The target is a GFA family protein from Paracoccaceae: MTDTGCSGGCPCGGVAFEGALESTRVVACHCGQCRASSGHFWASAGLREVRISGETLRWHRSSPGHERGFCGHCGAFLFWRPVGAARVAVSAAAVTSGPALRLDRHIFTADKGAYYEITDPLPCFEGDDTAPGATPWYPAPSSA

The starting antibody Fv, with VH and VL each numbered sequentially: VH: EVTLKESGPALVKPTQTLTLTCTFSGFSSSTTAMNFGWIRQPPGKALEWLANINQYDYKSYNPSLKNRLTISKDTSKNQVVLTMTNMDPVDTATYYCARNHLFALDVWGQGTMVTVSS VL: DIQMTQSPSSLSASVGDRVTITCLASEDVKDTLAWYQQKPGKAPKLLIYAVDRLQSGVPSRFSGSGSGTDYTLTISSLQPEDFATYYCQQKLGRRITFGGGTKVEIK

Co-folded model of the target and the binder:
Amino acid sequence: MTDTGCSGGCPCGGVAFEGALESTRVVACHCGQCRASSGHFWASAGLREVRISGETLRWHRSSPGHERGFCGHCGAFLFWRPVGAARVAVSAAAVTSGPALRLDRHIFTADKGAYYEITDPLPCFEGDDTAPGATPWYPAPSSA
Amino acid sequence: EVTLKESGPALVKPTQTLTLTCTFSGFSSSTTAMNFGWIRQPPGKALEWLANINQYDYKSYNPSLKNRLTISKDTSKNQVVLTMTNMDPVDTATYYCARNHLFALDVWGQGTMVTVSS
Amino acid sequence: DIQMTQSPSSLSASVGDRVTITCLASEDVKDTLAWYQQKPGKAPKLLIYAVDRLQSGVPSRFSGSGSGTDYTLTISSLQPEDFATYYCQQKLGRRITFGGGTKVEIK
């Protein structure tokens, strides 16, 4: 098995996780919910085979299809996932062990806050960016 | 590889304050979780957790001892320090420092024996 | 505070035996359960974390299981180097509690 294993948790230690990184390439999401939840664009990595533990874990149903995980003790926003999915997006900053993560691209830049500029040369996508062959984070529109 | 070594006095008189230092080394730039704890073990007895401190300076203490314990760290010296006040002969034990990872103590120091007597 | 009760407190076994040690928590510990081995005069050594995950370098004859309040350490075929004292540990929230220990002796 390649070195995709990683682990981390919230600052107070009330929540911990481990799992397999889908990629070391971190995505910066500029959508309104991510900015409001984290205080800035939210930098995340996808995990599969995730195991989340700890007594302070809480989930908030932020939309009909998705939920956000956070620590109820220290407030850290840690996770976003489709409801019931084994797969999760995790805050890149919360990963404390594993291969080195690297910011790779910006998504939902149509919703970027007016208070900052994107000054790096990384790719920007006005909406979502689902790689070919990857499991989508959002369900396809019904049988269009 | 992370290694830990405890240092401090081998003998302390009752009522004195014990100060123990844990020196850590073997860090790589990619492993930065600085979460350490202190554990003691009286001779022939079970392990007892004393305190933890993490990289964000969050501290936690054994509730039965919290009025006597202070944990701190000095990252410039690669040290974690435990202070325990008002020592008593029942506090005679081997004192260990350890690294906390994923709700477990995955690296331990060799321990230092502290005897409390007149 | 969460109390951890280990049983048995001691046992005698022969090389090759299957050994089980149990740990009961006073409440659900949310899968924060770990197991340690300690030999006389040595620091404890982590065997299993997160209930059933084997620490690097630990032989596969060690395994953990359980959920909620009931947890078990199993040694499938006891070896001479396995005679030691074993401790369970939980870390719910930011507080750590150890079990009382189980001494495994050679018969």
């Amino acid at each position: 098995m390649t070195d995709t294993g990683c682990s981390g948790g919230c600052p107070c230690g009330g929540v911990a996780f481990e799992g397999a990184l889908e990629s070391t390439r971190v995505v910066a999401c500029h959508c309104g919910q991510c900015r409001a939840s984290s205080g800035h664009f939210w930098a995340s990595a996808g995990l599969r085979e995730v195991r989340i533990s700890g007594e302070t874990l809480r989930w908030h149903r932020s939309s009909p299809g998705h939920e956000r995980g956070f620590c109820g003790h220290c407030g850290a926003f840690l996770f976003w996932r489709p409801v019931g999915a084994a797969r999760v997006a995790v805050s890149a900053a919360a990963v404390t062990s594993g291969p080195a993560l690297r910011l790779d691209r910006h998504i939902f830049t149509a919703d970027k806050g007016a208070y900052y500029e994107i000054t790096d040369p990384l790719p920007c996508f006005e909406g979502d960016d689902t790689a070919p062959g990857a499991t989508p984070w959002y369900p396809a529109p019904s049988s269009a | 590889e992370v290694t830990l070594k405890e240092s401090g006095p081998a003998l302390v008189k009752p009522t004195q304050t014990l100060t123990l230092t844990c020196t850590f080394s073997g860090f790589s730039s990619s492993t930065t979780a600085m979460n350490f704890g202190w554990i003691r073990q009286p001779p022939g007895k079970a392990l007892e957790w004393l305190a933890n401190i993490n990289q964000y300076d969050y501290k936690s203490y054994n509730p039965s001892l919290k009025n006597r314990l202070t944990i701190s760290k000095d990252t410039s010296k690669n040290q974690v320090v435990l202070t325990m006040t008002n020592m008593d002969p029942v506090d005679t034990a081997t004192y260990y420092c350890a690294r906390n990872h994923l709700f477990a103590l995955d690296v331990w120091g060799q321990g230092t024996m502290v005897t409390v007597s007149s | 505070d969460i109390q951890m009760t280990q049983s048995p407190s001691s046992l005698s076994a022969s090389v090759g035996d299957r050994v089980t040690i149990t740990c009961l928590a006073s409440e659900d510990v949310k899968d924060t359960l770990a197991w340690y081995q300690q030999k006389p005069g040595k620091a404890p050594k982590l065997l299993i974390y997160a209930v059933d995950r084997l620490q690097s370098g630990v032989p596969s004859r060690f395994s953990g299981s359980g959920s909620g309040t009931d947890y078990t350490l199993t040694i499938s075929s006891l070896q001479p180097e396995d005679f030691a004292t074993y401790y369970c540990q939980q870390k719910l929230g930011r507080r750590i509690t150890f079990g009382g220990g189980t001494k495994v002796e050679i018969k």

All structures and effects described here are computed predictions, and none has been verified by measurement.

## Round 1: VL 31 and 52

VL aspartate 31 to glutamate, in CDR-L1, is paired with VL aspartate 52 to glutamate, in CDR-L2. VL Asp31 has no lasting partner, while VL Asp52 forms a salt bridge with target Arg51.

Predicted affinity decreases, so the starting design remains the baseline. No reliable pose emerges. Both edits preserve charge, which suggests that side-chain length matters.

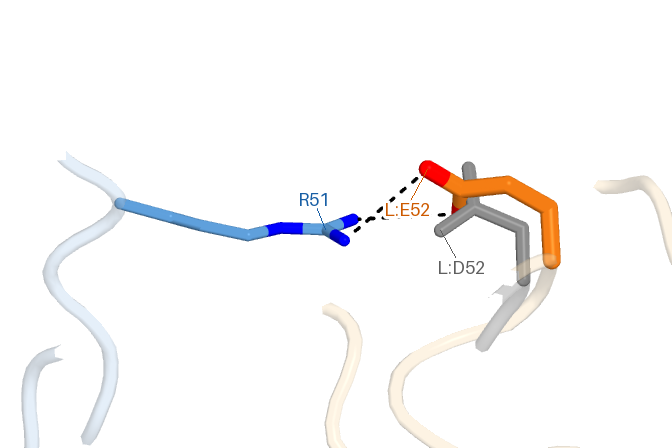
VL aspartate 52 to glutamate, with the old side chain gray, the new one orange and target Arg51 blue. Each close-up shows one of several predicted models, with close polar atoms joined by dashes; the text follows the consensus of the predictions, so the two can differ.

## Round 2: VH 54 and VL 91

The edits are VH asparagine 54 to tyrosine (CDR-H2) and VL lysine 91 to serine (CDR-L3). The asparagine hydrogen-bonds to the backbone of target Pro11, and the lysine grazes target Gly13.

Predicted affinity increases, and both edits enter the baseline. VH Tyr54 lies against target Cys12 and Gly13, while VL Ser91 makes no persistent contact. VH Tyr58 also gains target Cys74, and VL Arg94 gains target Gly14. A flat ring plausibly suits backbone left exposed by glycine, though either edit could be responsible.

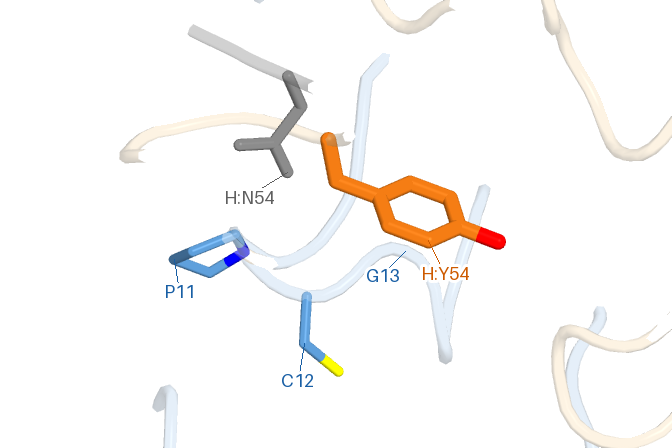
VH asparagine 54 to tyrosine, beside target Pro11, Cys12 and Gly13.

## Round 3: VH 102 and 103

CDR-H3 receives VH leucine 102 to phenylalanine and VH phenylalanine 103 to histidine. VH Leu102 touches target Glu18, and VH Phe103 covers target Val15, Ala16, Ser53 and Gly54.

Predicted affinity is essentially unchanged, and the baseline stands. VH Phe102 spreads across target Ala16, Phe17, Glu18, Arg51 and Ser53. VH His103 hydrogen-bonds to the target's Ser53 backbone but loses Val15 and Gly54. Gains and losses may cancel.

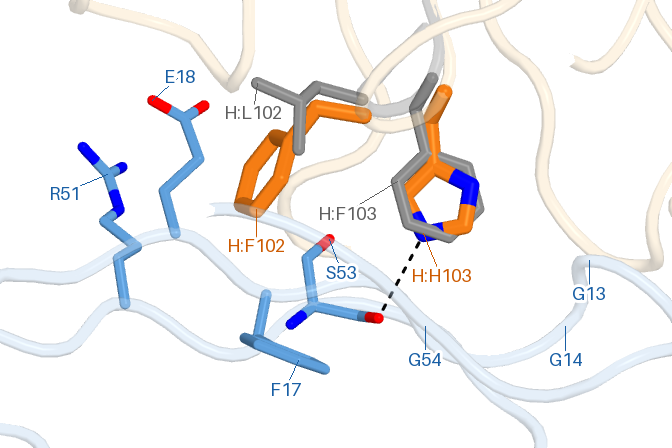
VH leucine 102 to phenylalanine and phenylalanine 103 to histidine, near target Phe17, Glu18, Arg51 and Ser53.

## Round 4: VH 54 and VL 94

VH tyrosine 54 to glutamine accompanies VL arginine 94 to valine (CDR-L3). The tyrosine contacts target Cys12 and Gly13. The arginine runs along target Cys12 to Gly14, hydrogen-bonding to the Cys12 backbone and to target His73.

Predicted affinity decreases sharply, and the pair is dropped. The variant cannot be placed reliably. Valine has no hydrogen-bonding side chain and glutamine has no ring, so either loss may matter.

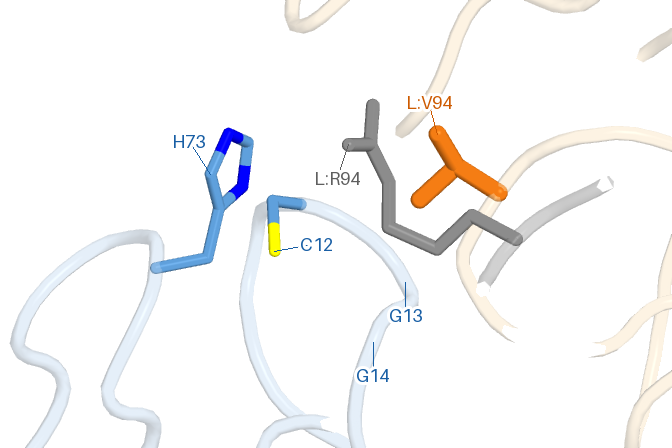
VL arginine 94 to valine, with target Cys12, Gly13, Gly14 and His73.

## Round 5: VH 58 and VL 53

Next come VH tyrosine 58 to leucine (CDR-H2) and VL arginine 53 to asparagine (CDR-L2). The tyrosine rests on target Pro11, Cys12 and Cys74. The arginine forms a salt bridge with target Glu18 and lies against the like-charged target Arg51.

A large decrease in predicted affinity leaves the baseline in place. The pose is uncertain, but losing the ring and salt bridge may outweigh any relief from charge repulsion.

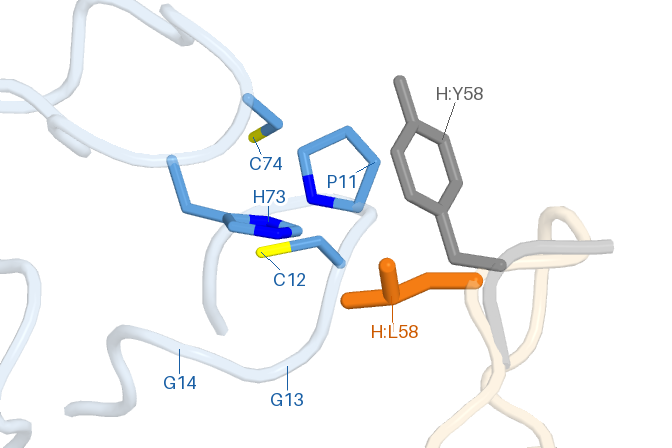
VH tyrosine 58 to leucine, laid onto the baseline pose near target Pro11, Cys12, His73 and Cys74.

## Round 6: VH 55 and VL 31

VH glutamine 55 to leucine (CDR-H2) joins VL aspartate 31 to arginine. The glutamine touches target Pro11, and their backbones hydrogen-bond. In this baseline, the aspartate forms a salt bridge with target Arg51.

Predicted affinity holds about level, and neither edit is kept. VH Leu55 preserves the glutamine's contacts, probably because a backbone bond needs no particular side chain. VL Arg31 finds no stable partner, and VL Ala50 loses its backbone hydrogen bond to target Arg51. The contacts do not explain why these losses are tolerated.

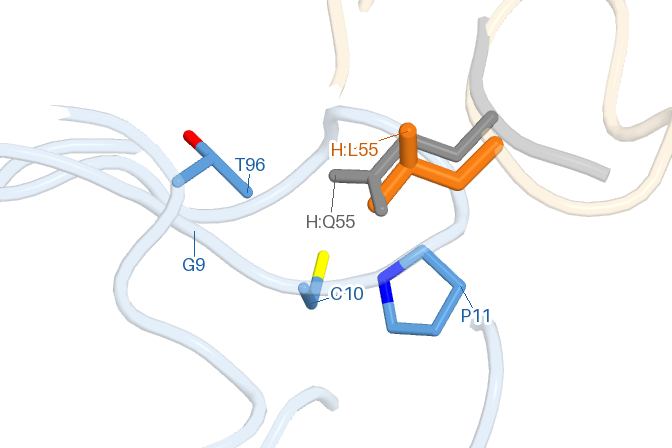
VH glutamine 55 to leucine, among target Gly9, Cys10, Pro11 and Thr96.

## Round 7: VH 101 and 103

In CDR-H3, the edits are VH histidine 101 to tyrosine and VH phenylalanine 103 to alanine. The histidine only brushes target Ser7, whereas the phenylalanine covers target Val15, Ala16, Ser53 and Gly54.

Predicted affinity decreases steeply, so both are discarded. There is no dependable pose to inspect, but a methyl group probably cannot fill the space the phenylalanine ring leaves.

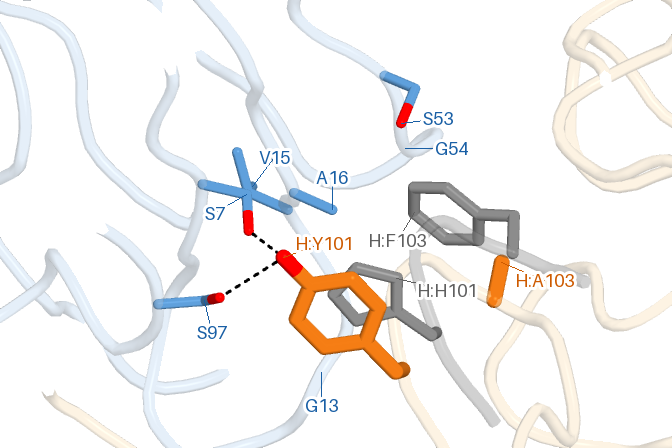
VH histidine 101 to tyrosine and phenylalanine 103 to alanine, near target Ser7, Val15, Ala16 and Ser53.

## Round 8: VH 33 and 102

VH alanine 33 to lysine (CDR-H1) comes with VH leucine 102 to phenylalanine. The alanine touches target Thr96, and the leucine touches target Glu18.

The pair increases predicted affinity and joins the baseline. VH Lys33 keeps target Thr96 and hydrogen-bonds to the backbone of target Ala93, in a helix. VH Phe102 spans the target strand residues Ala16, Phe17, Glu18 and Arg51, while VH Tyr58 gains target His73. The lysine's reach and the ring's breadth may both contribute.

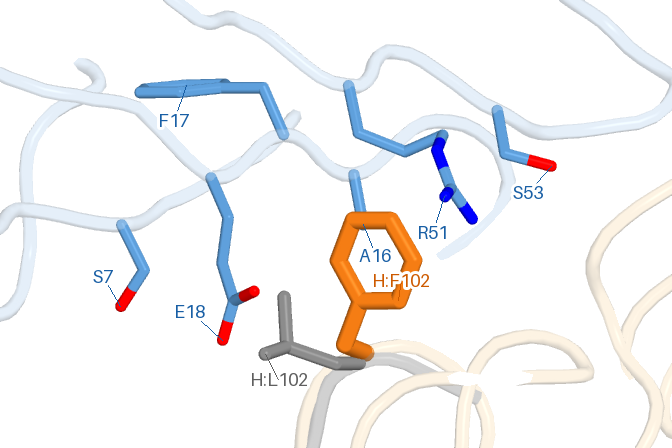
VH leucine 102 to phenylalanine, with target Ala16, Phe17, Glu18 and Arg51.

## Round 9: VH 55 and VL 52

This round combines VH glutamine 55 to phenylalanine with VL aspartate 52 to glutamine. VH Gln55 sits against target Pro11, bonded backbone to backbone, and VL Asp52 pairs with target Arg51.

Predicted affinity decreases greatly, and the baseline is retained. Without a trustworthy pose, crowding by the ring and loss of the salt bridge both remain possible causes.

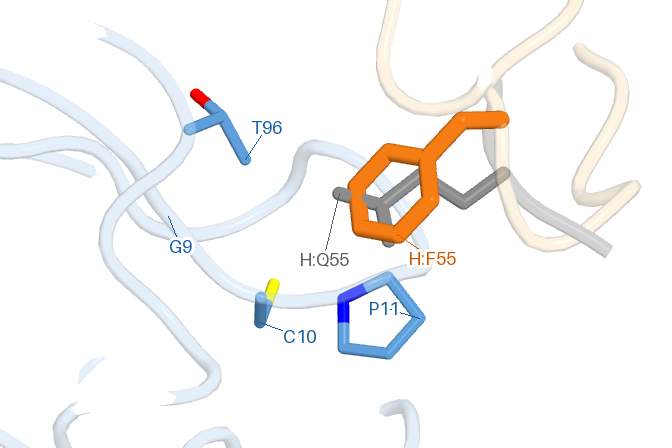
VH glutamine 55 to phenylalanine, laid onto the baseline pose near target Pro11 and Thr96.

## Round 10: VH 58 and VL 31

VH tyrosine 58 to threonine is tried with VL aspartate 31 to glutamate. The tyrosine contacts target Pro11, Cys12, His73 and Cys74, and the aspartate touches target Arg51.

The result is a large decrease in predicted affinity, and neither edit stays. VH Thr58 reaches only target Cys12, and VH Lys33 loses its bond to target Ala93. VL Glu31 gains a salt bridge with target Arg51, apparently too little to compensate.

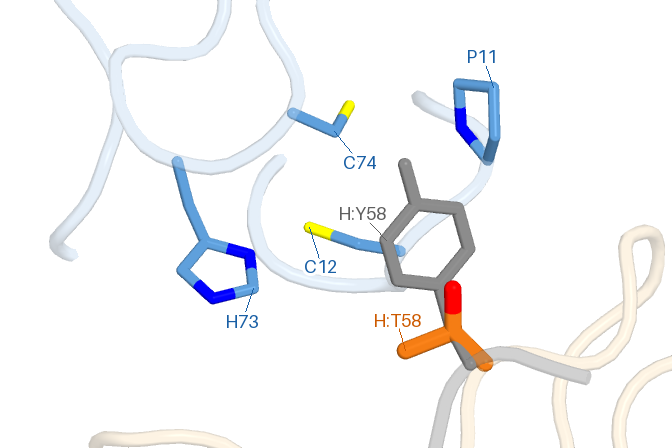
VH tyrosine 58 to threonine, beside target Pro11, Cys12, His73 and Cys74.

## Round 11: VL 52 and 94

VL aspartate 52 to asparagine and VL arginine 94 to glutamine each remove a charge. The aspartate pairs with target Arg51, and the arginine lines target Cys12 to Gly14.

Predicted affinity decreases, leaving the baseline as it is. VL Asn52 merely skims target Arg51. VL Gln94 contacts target Gly13 and Gly14 and hydrogen-bonds to the target's Cys12 backbone. The missing salt bridge is a plausible cause, though it is not tested alone.

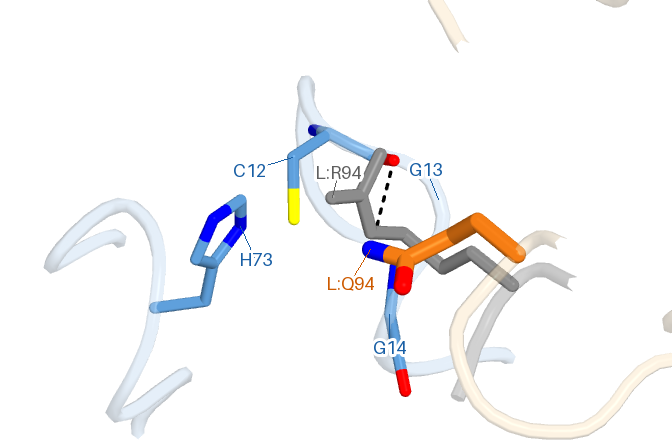
VL arginine 94 to glutamine, near target Cys12, Gly13, Gly14 and His73.

## Round 12: VH 58 and VL 94

VH tyrosine 58 to leucine returns, with VL arginine 94 to tryptophan. The tyrosine covers target Pro11, Cys12, His73 and Cys74, and the arginine follows target Cys12 to Gly14.

Predicted affinity decreases sharply, and both are set aside. VL Trp94 bonds to the target's Cys12 backbone and touches its Gly14, Thr56 and His73, but VH Leu58 retains only target Cys12. VH Lys33 and VH Gln55 lose their hydrogen bonds to the target, suggesting that the disturbance spreads.

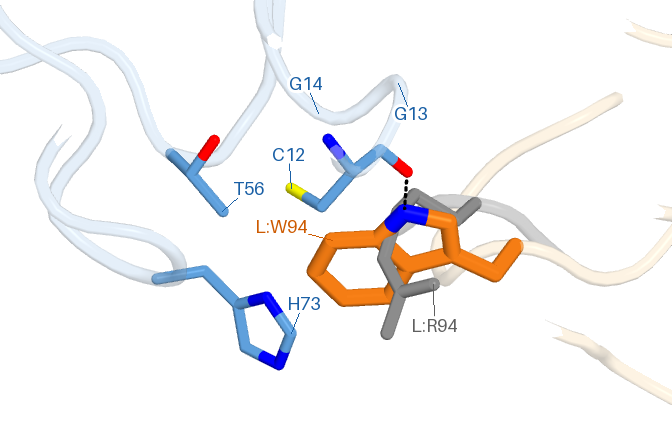
VL arginine 94 to tryptophan, with target Cys12, Gly14, Thr56 and His73.

## Round 13: VH 101 and VL 93

VH histidine 101 to tyrosine now accompanies VL glycine 93 to arginine (CDR-L3). The histidine grazes target Ser7 and Glu18, and the glycine's backbone hydrogen-bonds to target Glu55.

Predicted affinity increases, making this the baseline. VH Tyr101 rests on target Ser7 and hydrogen-bonds to target Glu18. VL Arg93 forms a salt bridge with target Glu55, and VL Asp31 gains a hydrogen bond to target Ser53. Both new side chains plausibly complement the target's carboxylates. The result also points to VH Ala103 as the likelier problem in round 7.

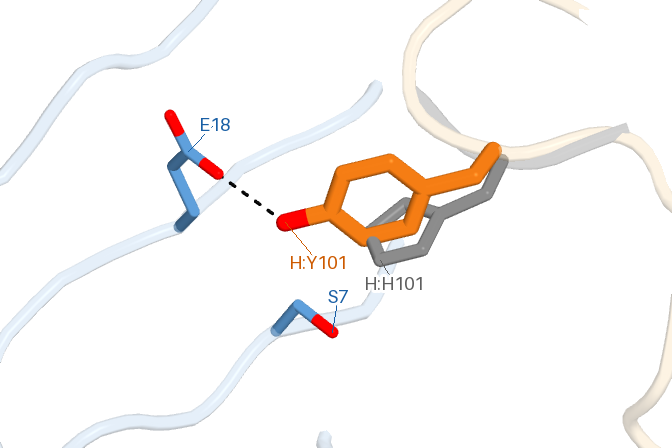
VH histidine 101 to tyrosine, beside target Ser7 and Glu18.

## Round 14: VH 58 and 101

The edits are VH tyrosine 58 to threonine and VH tyrosine 101 to alanine. The first ring touches target Pro11, Cys12 and Cys74, and the second engages target Ser7 and Glu18.

With a steep decrease in predicted affinity, neither is adopted. VH Thr58 keeps only target Cys12, VH Ala101 has no lasting contact, and VL Asp31 loses its salt bridge to target Arg51. The small side chains probably leave too much surface uncovered.

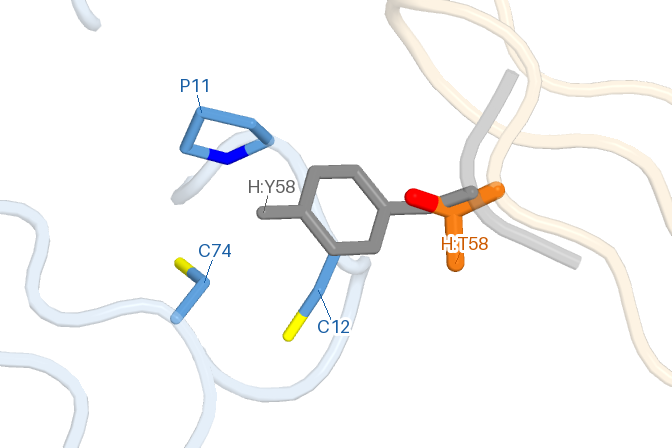
VH tyrosine 58 to threonine, near target Pro11, Cys12 and Cys74.

## Round 15: VH 103 and VL 94

VH phenylalanine 103 to histidine is combined with VL arginine 94 to glutamine. The phenylalanine covers target Gly14 to Ala16, Ser53 and Gly54. The arginine lines target Gly13 and Gly14 and hydrogen-bonds to target Cys12 and His73.

Predicted affinity decreases, and the baseline holds. VH His103 hydrogen-bonds to target Ser53 but covers less surface, VL Gln94 loses target His73, and VH Tyr58 loses target Pro11 and Cys74. The new polar bonds seem not to repay the lost packing.

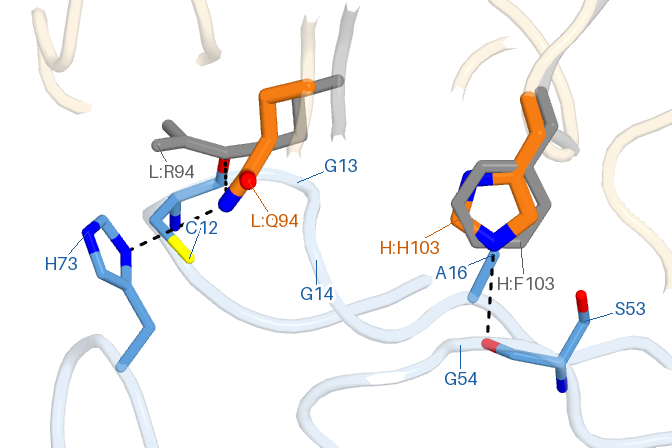
VH phenylalanine 103 to histidine and VL arginine 94 to glutamine, with target Cys12, Ala16, Ser53 and His73.

## What the predictions favor

The best design carries the edits of rounds 2, 8 and 13, and its predicted affinity is far above the starting design's: VH: EVTLKESGPALVKPTQTLTLTCTFSGFSSSTTKMNFGWIRQPPGKALEWLANIYQYDYKSYNPSLKNRLTISKDTSKNQVVLTMTNMDPVDTATYYCARNYFFALDVWGQGTMVTVSS VL: DIQMTQSPSSLSASVGDRVTITCLASEDVKDTLAWYQQKPGKAPKLLIYAVDRLQSGVPSRFSGSGSGTDYTLTISSLQPEDFATYYCQQSLRRRITFGGGTKVEIK

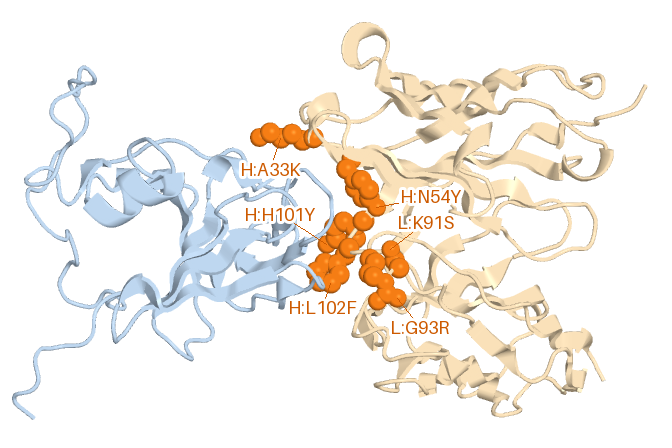
The final complex, with the target pale blue, the binder pale orange and side chains that differ from the start as orange spheres.

The predictions favor aromatic coverage: VH Tyr54 and Tyr58 on the target loop around Cys12, and VH Tyr101, Phe102 and Phe103 across the target's strands and adjoining loops. They also favor complementary charges, with VL Asp52 facing target Arg51, VL Arg53 facing target Glu18 and VL Arg93 facing target Glu55. Long hydrogen-bond donors, VH Lys33 and VL Arg94, reach the target backbone.

Because the edits come in pairs, preferences at single positions remain inferences. VH 55 and VL 31 tolerate some change. The predictions argue against shrinking the rings at VH 58 and 103 or replacing VL Asp52 or VL Arg94, even with chemically similar residues.